Minibinder variants against UPF0225 protein ERS370011_02718

The target is ERS370011_02718, a protein of the UPF0225 family. Its site spans helices, strands and loops, and mixes aromatic and aliphatic side chains with charged ones.

Target sequence: MSAKLLACPCGSGIDYPACCGRWHHGEAAAPDAASLMRSRYSAFVLDELDYLLRTWHPASRPASLTPNPPDLKWLGLQVRRHEQQDDSHARVEFVARYRQAGRATRLHEISRFEKIEGRWYYLDGDFPS

Starting binder: MTREQRLARRAVELAPEYSPFAQEIAQRALFLANRALTERQRRRVRRYFEKLAEIFGEEFLNQ

The predicted pose of the binder on its target:
Amino acid sequence: MSAKLLACPCGSGIDYPACCGRWHHGEAAAPDAASLMRSRYSAFVLDELDYLLRTWHPASRPASLTPNPPDLKWLGLQVRRHEQQDDSHARVEFVARYRQAGRATRLHEISRFEKIEGRWYYLDGDFPS
Amino acid sequence: MTREQRLARRAVELAPEYSPFAQEIAQRALFLANRALTERQRRRVRRYFEKLAEIFGEEFLNQ
């Protein structure tokens, strides 16, 4: 088996276990909205579906999710802006890209996050232009 | 059932073929469509459909 660095899918340049893996595996809650958003992107890449559900705002959380189709390839994440509006509200603007069956998708979103009892949750988002 | 609700339900059915991220967008569209009471709220739902059409293909909007 090749001994290669397992880079975190979020693009931080840090190995997954020391990056988003800390939040996925319950070592601690993500410390801010940008870290949460990065960790949710990594969870999408790695089919950490329970993590996605746990970090989804309780008011609108679906009962379940299904994993990535086999032919989907995640192409990357770019965090463009992180604005903490107050102690419990934040926004993160990002672009995520993936390809499936030769078709590229670009997801540009300004996501809103809310902190409830010390934990950040994904609330909703808007799509600029 | 409104057009927005019908389209959102269709999006939820399609999204697993594409990704959990598509599922997240579709589930939010359905949640919002079921609760849209104002034109501003309905416009927001339609923006979700535009994004979903980029994922599923333009024909999604033409049902």

All structures and outcomes here are computed, and none has been confirmed by experiment. The binder meets the site mainly through its second and third helices. Each variant is made from, and compared with, the parent sequence, meaning the best design so far.

Y18F removes the hydroxyl from a tyrosine in the binder's first helix that only grazes target Pro69, Leu72 and Gln100. With this mutation, the binder is predicted to end up binding about as well as before. Phe18 makes a backbone hydrogen bond to target Gln100, and the hydroxyl seems dispensable. The parent sequence stays.

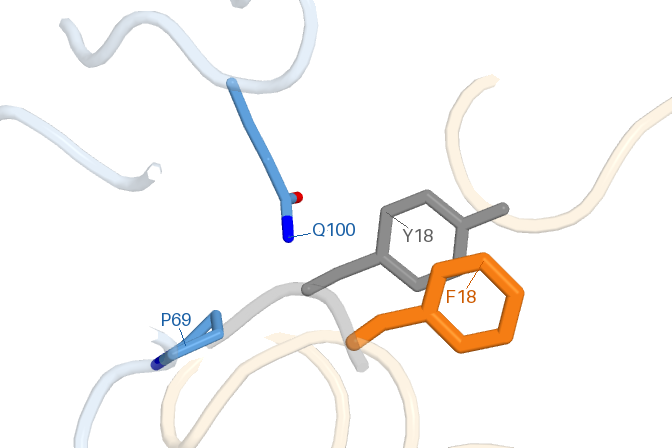
Y18F near target Pro69 and Gln100, with the old side chain gray, the new one orange and target residues blue. In every panel, a dashed line is a polar contact in that particular model; only those that persist from model to model count as bonds in the text.

I55M changes a third-helix isoleucine that lightly brushes target Tyr98, Arg103, Thr105 and Leu107. Carrying I55M, the modelled complex appears about as stable as the parent's. Met55 only skims target Tyr98, probably too loosely to matter, and is not kept.

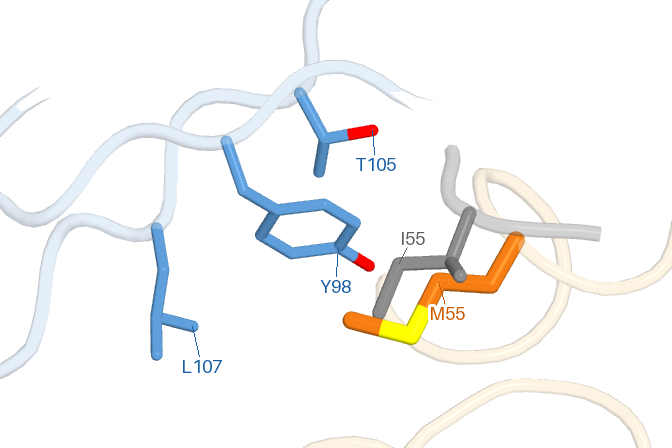
I55M beside target Tyr98, Thr105 and Leu107.

Y18W and I55H together revisit these two marginal contacts. Predicted affinity for the target: maintained. Trp18 makes a backbone hydrogen bond to target Gln100, and His55 hydrogen-bonds to target Tyr98. Losses elsewhere, including binder Pro20 against target Pro67, may offset the gains. Neither mutation is kept.

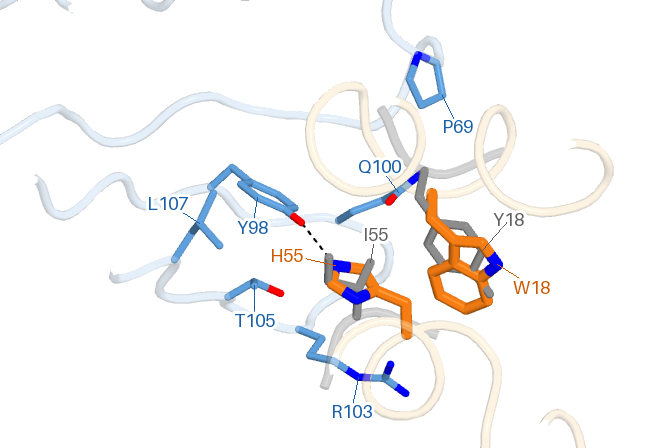
Y18W and I55H with target Pro69, Tyr98, Gln100 and nearby residues.

E24D shortens a second-helix glutamate that forms a salt bridge with target Arg40, rests against Phe44, Trp56 and Tyr122, and lies near the like-charged Glu109. E24D binding outlook: likely negative. The prediction cannot place this binder reliably, so its contacts are unknown. Aspartate may lack the necessary reach, and the parent sequence stands.

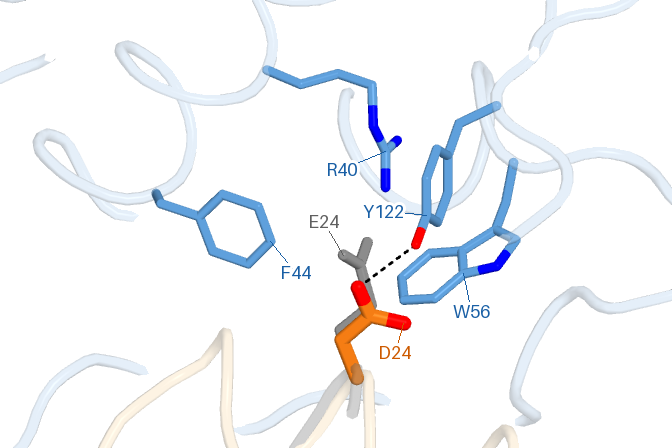
E24D with target Arg40, Phe44, Trp56 and Tyr122.

Q27Y replaces a second-helix glutamine lying against target Trp56 and Pro62. As for this variant, the binder ends up with better predicted binding. Tyr27 keeps both contacts and adds target Leu65, plausibly because a broad ring covers this nonpolar patch better than an amide. Q27Y enters the parent sequence.

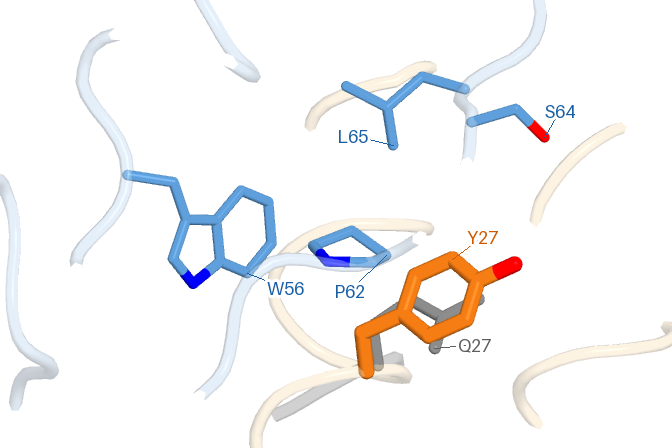
Q27Y with target Trp56, Pro62, Ser64 and Leu65.

Q23T alters a glutamine one turn earlier, which touches target Leu65 and Thr66 and hydrogen-bonds to the latter's backbone and side chain. Carrying Q23T, the modelled complex appears less stable than the parent's. Thr23 retains only target Leu65, probably being too short for those hydrogen bonds. Gln23 stays.

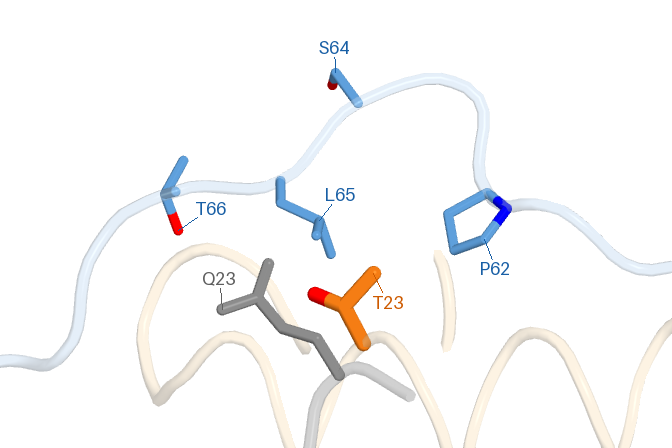
Q23T with target Pro62, Ser64, Leu65 and Thr66.

F21W enlarges a second-helix ring nestled among target Phe44, Trp74, Phe94 and Leu107. With the mutation logged, predicted affinity is about unchanged. Trp21 additionally reaches target Tyr41 and Ala96, and the contacts do not explain why this brings no benefit. It is not carried forward.

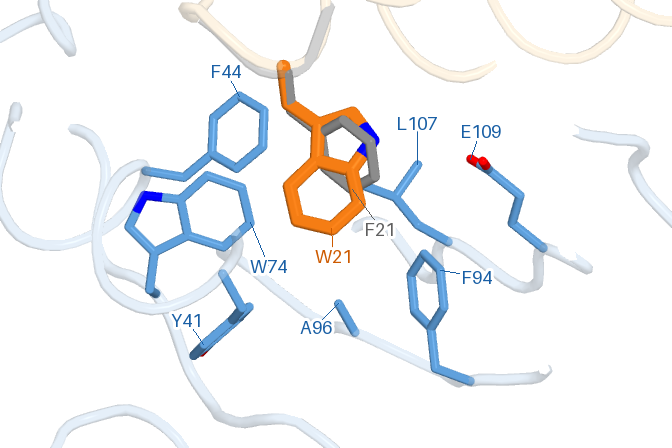
F21W among target Tyr41, Phe44, Trp74, Phe94, Ala96 and Leu107.

R44G removes a third-helix arginine that sits near target Arg112, forms salt bridges with Asp124 and Asp126, and hydrogen-bonds to the Gly125 backbone. Computed binding outlook: likely negative. Gly44 has no lasting contact with the target. The lost charge pairing is the probable cause, and glycine may also loosen the helix. Arg44 stays.

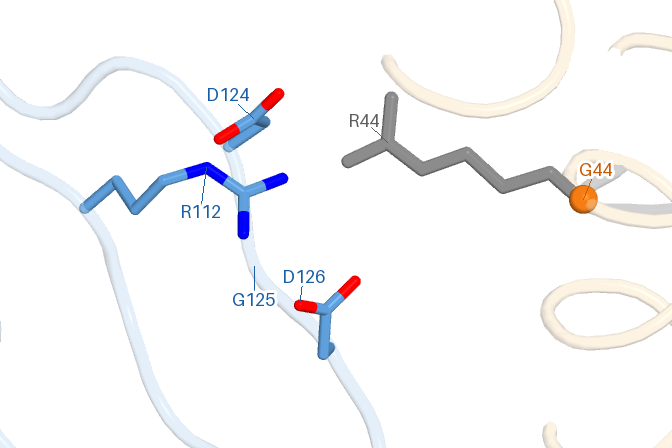
R44G with target Arg112, Asp124, Gly125 and Asp126.

S19L changes a binder loop serine in faint contact with target Asn68, Pro69, Leu72 and Tyr98. Here the binder is predicted to end up binding worse. Leu19 settles against target Leu72, Trp74 and Tyr98, while binder Arg44 loses its hydrogen bond to target Gly125. The added bulk may shift the binder's seating. The mutation is dropped.

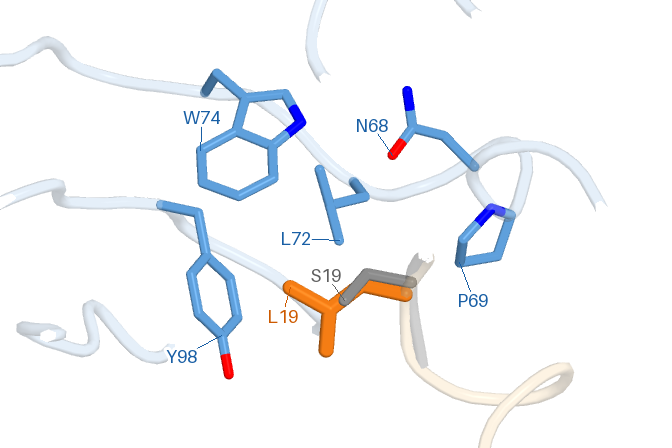
S19L with target Asn68, Pro69, Leu72, Trp74 and Tyr98.

R28F replaces a second-helix arginine that, in the current parent, pairs with target Glu109, hydrogen-bonds to Tyr122 and leans on Tyr122 and Asp124. Carrying R28F, the modelled complex appears far less stable. Phe28 touches target Trp56, Ser60, Tyr122, Leu123 and Asp124, but the polar bonds vanish, as does the salt bridge from binder Arg44 to target Asp126. A rigid ring may crowd this partly acidic surface. The parent sequence is unchanged.

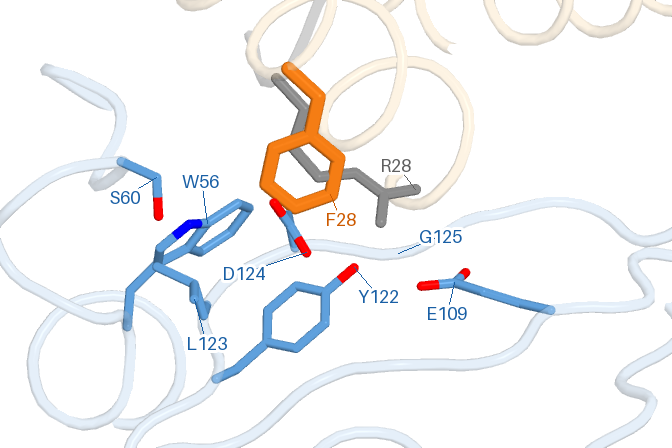
R28F with target Trp56, Ser60, Glu109, Tyr122, Leu123 and Asp124.

Q23D puts a short acid in place of the glutamine lying along target Leu65 and Thr66. Predicted affinity for the target: worsened. Asp23 preserves the hydrogen bonds to target Thr66 but loses the packing. Taken with Q23T, this suggests that the position needs both, and glutamine is retained.

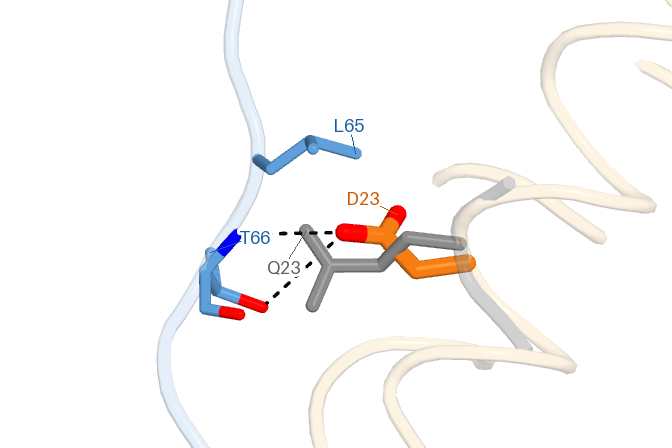
Q23D beside target Leu65 and Thr66.

E24Y puts a large ring where the binder's glutamate meets target Arg40, Phe44, Trp56 and Tyr122. Computed binding outlook: likely strongly negative. No dependable bound arrangement emerges, so crowding among the target's aromatic rings is only a possible explanation. The mutation is set aside.

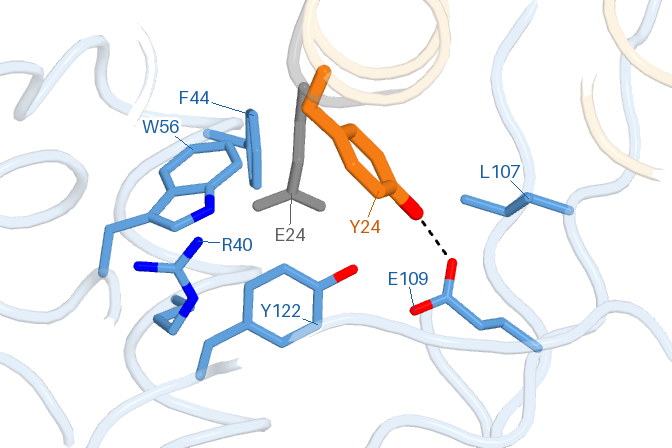
E24Y with target Arg40, Phe44, Trp56, Glu109 and Tyr122.

E24Q swaps the same glutamate, paired with target Arg40 and close to Glu109, for a neutral amide. As for E24Q, the binder is expected to end up binding better. Gln24 hydrogen-bonds to target Arg40 and Tyr122 and keeps the aromatic contacts. Unlike aspartate or tyrosine, it preserves glutamate's shape, and it probably also relieves repulsion from target Glu109. E24Q joins the parent sequence.

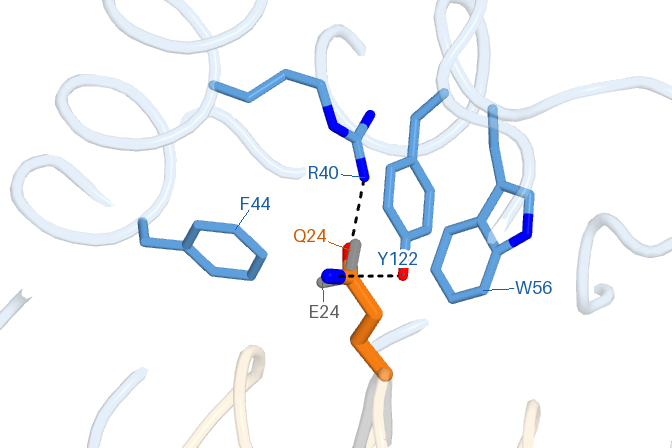
E24Q with target Arg40, Phe44, Trp56 and Tyr122.

F21M and K51V come together. Binder Phe21 sits among target Phe44, Trp74, Phe94 and Leu107, while third-helix Lys51 rests on target Phe127. Carrying both, the modelled complex appears more stable than the parent's. Met21 keeps those neighbours except Phe94, and Val51 stays on Phe127. Binder Ile25 now reaches target Leu107, and binder Arg47 engages target Phe127 and the Pro128 backbone. The helices may settle more snugly, though neither mutation can be credited alone. Both are kept.

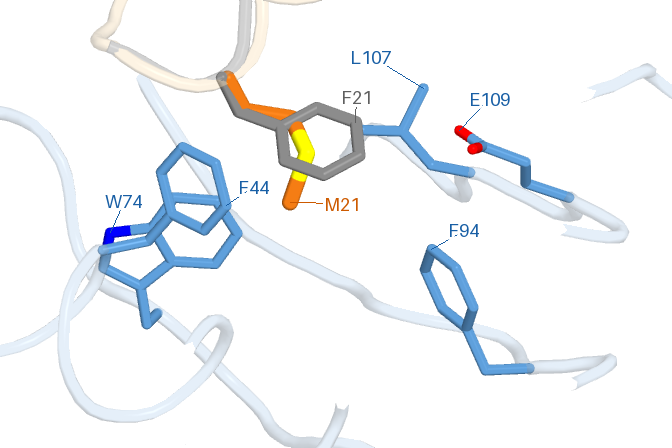
F21M among target Phe44, Trp74, Phe94 and Leu107.

Y27T and R47A shorten two binder side chains. Tyr27 covers target Trp56, Pro62 and Leu65, while third-helix Arg47 lies on target Phe127 and hydrogen-bonds to the backbone there and at Pro128. With the pair logged, predicted affinity worsens. Thr27 loses target Leu65, and Ala47 hardly reaches target Phe127. Either loss could be responsible, and neither mutation is kept.

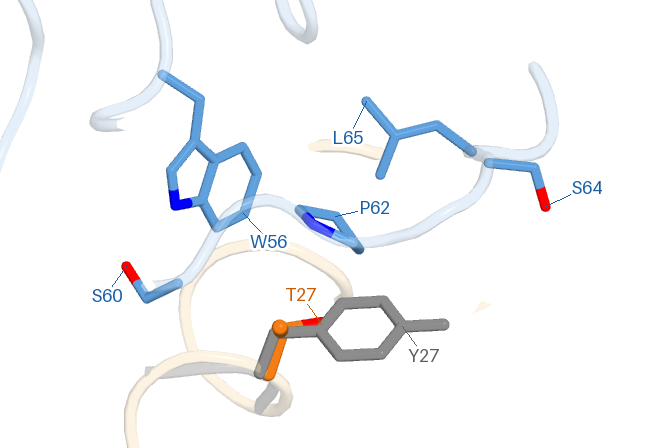
Y27T with target Trp56, Pro62 and Leu65.

R28T shrinks the binder arginine that by now only rests against target Tyr122 and Asp124. Computed binding outlook: likely positive. Thr28 touches target Asp124, and binder Phe31 gains contact with target Ala59. Given the phenylalanine result, a small residue here may let the helix sit closer. R28T enters the parent sequence.

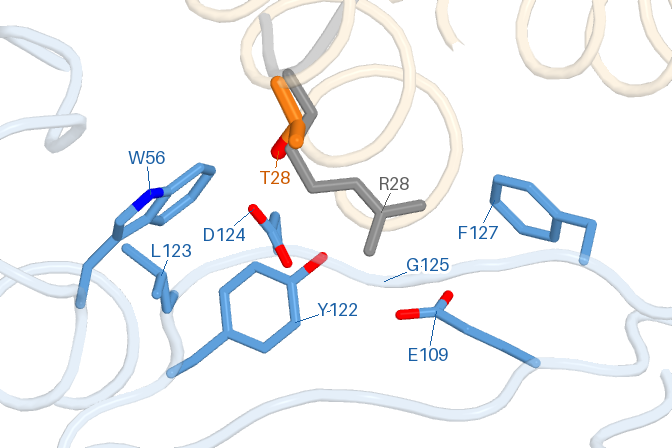
R28T with target Trp56, Glu109, Tyr122 and Asp124.

F31L replaces a second-helix ring lying on target Ala59 and Ser60. The binder ends up with about the same predicted binding. Leu31 retains target Ser60, binder Gln24 gains a hydrogen bond to target Tyr122, and binder Tyr27 trades target Trp56 for Arg61. The ring seems inessential, but the parent sequence stays.

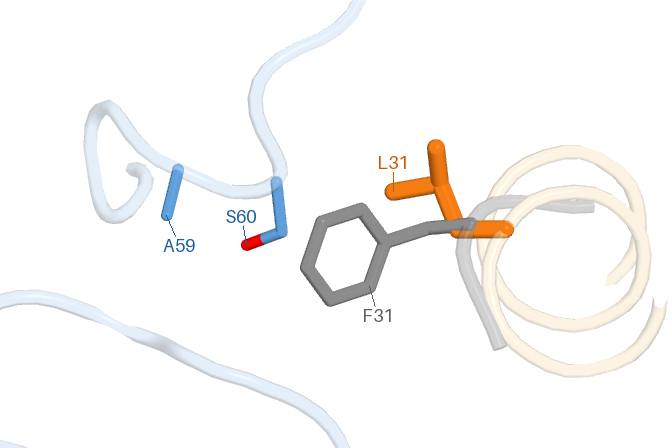
F31L beside target Ala59 and Ser60.

The best design overall carries F21M, E24Q, Q27Y, R28T and K51V. Its predicted binding is far better than the starting binder's, and its interface is modelled with confidence.

Final binder: MTREQRLARRAVELAPEYSPMAQQIAYTALFLANRALTERQRRRVRRYFEVLAEIFGEEFLNQ

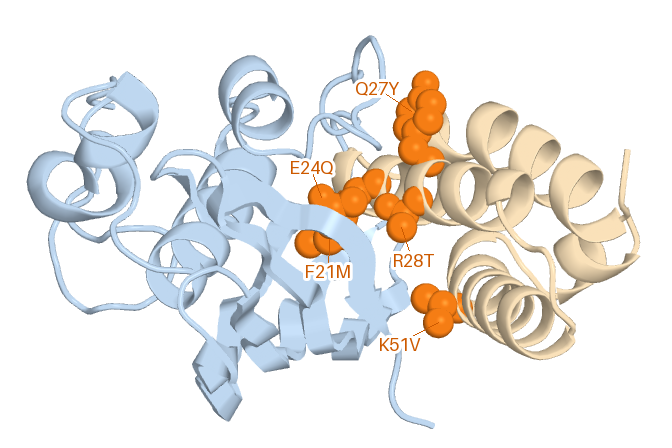
The final complex, with the target pale blue, the binder pale orange and side chains that differ from the start as orange spheres.

The predictions favor a binder whose second helix carries the core of the interface. Position 24 suits a neutral glutamine that reaches target Arg40 amid aromatic rings, and position 23 suits a glutamine that both packs and hydrogen-bonds at target Thr66. Tyrosine is favored at 27, over target Trp56 and Pro62, as is a compact threonine at 28. Position 21 accepts several hydrophobic side chains against target Phe44 and Trp74, with methionine tested only alongside Val51.

On the third helix, the predictions favor Arg44 facing target Asp124 and Asp126, with binder Arg47, Tyr48 and Val51 gathered around target Phe127. The changes tried at binder positions 18, 31 and 55 make little difference. The predictions argue against aromatic rings at 24 or 28, leucine at 19, and shortened side chains at 23, 24 or 44.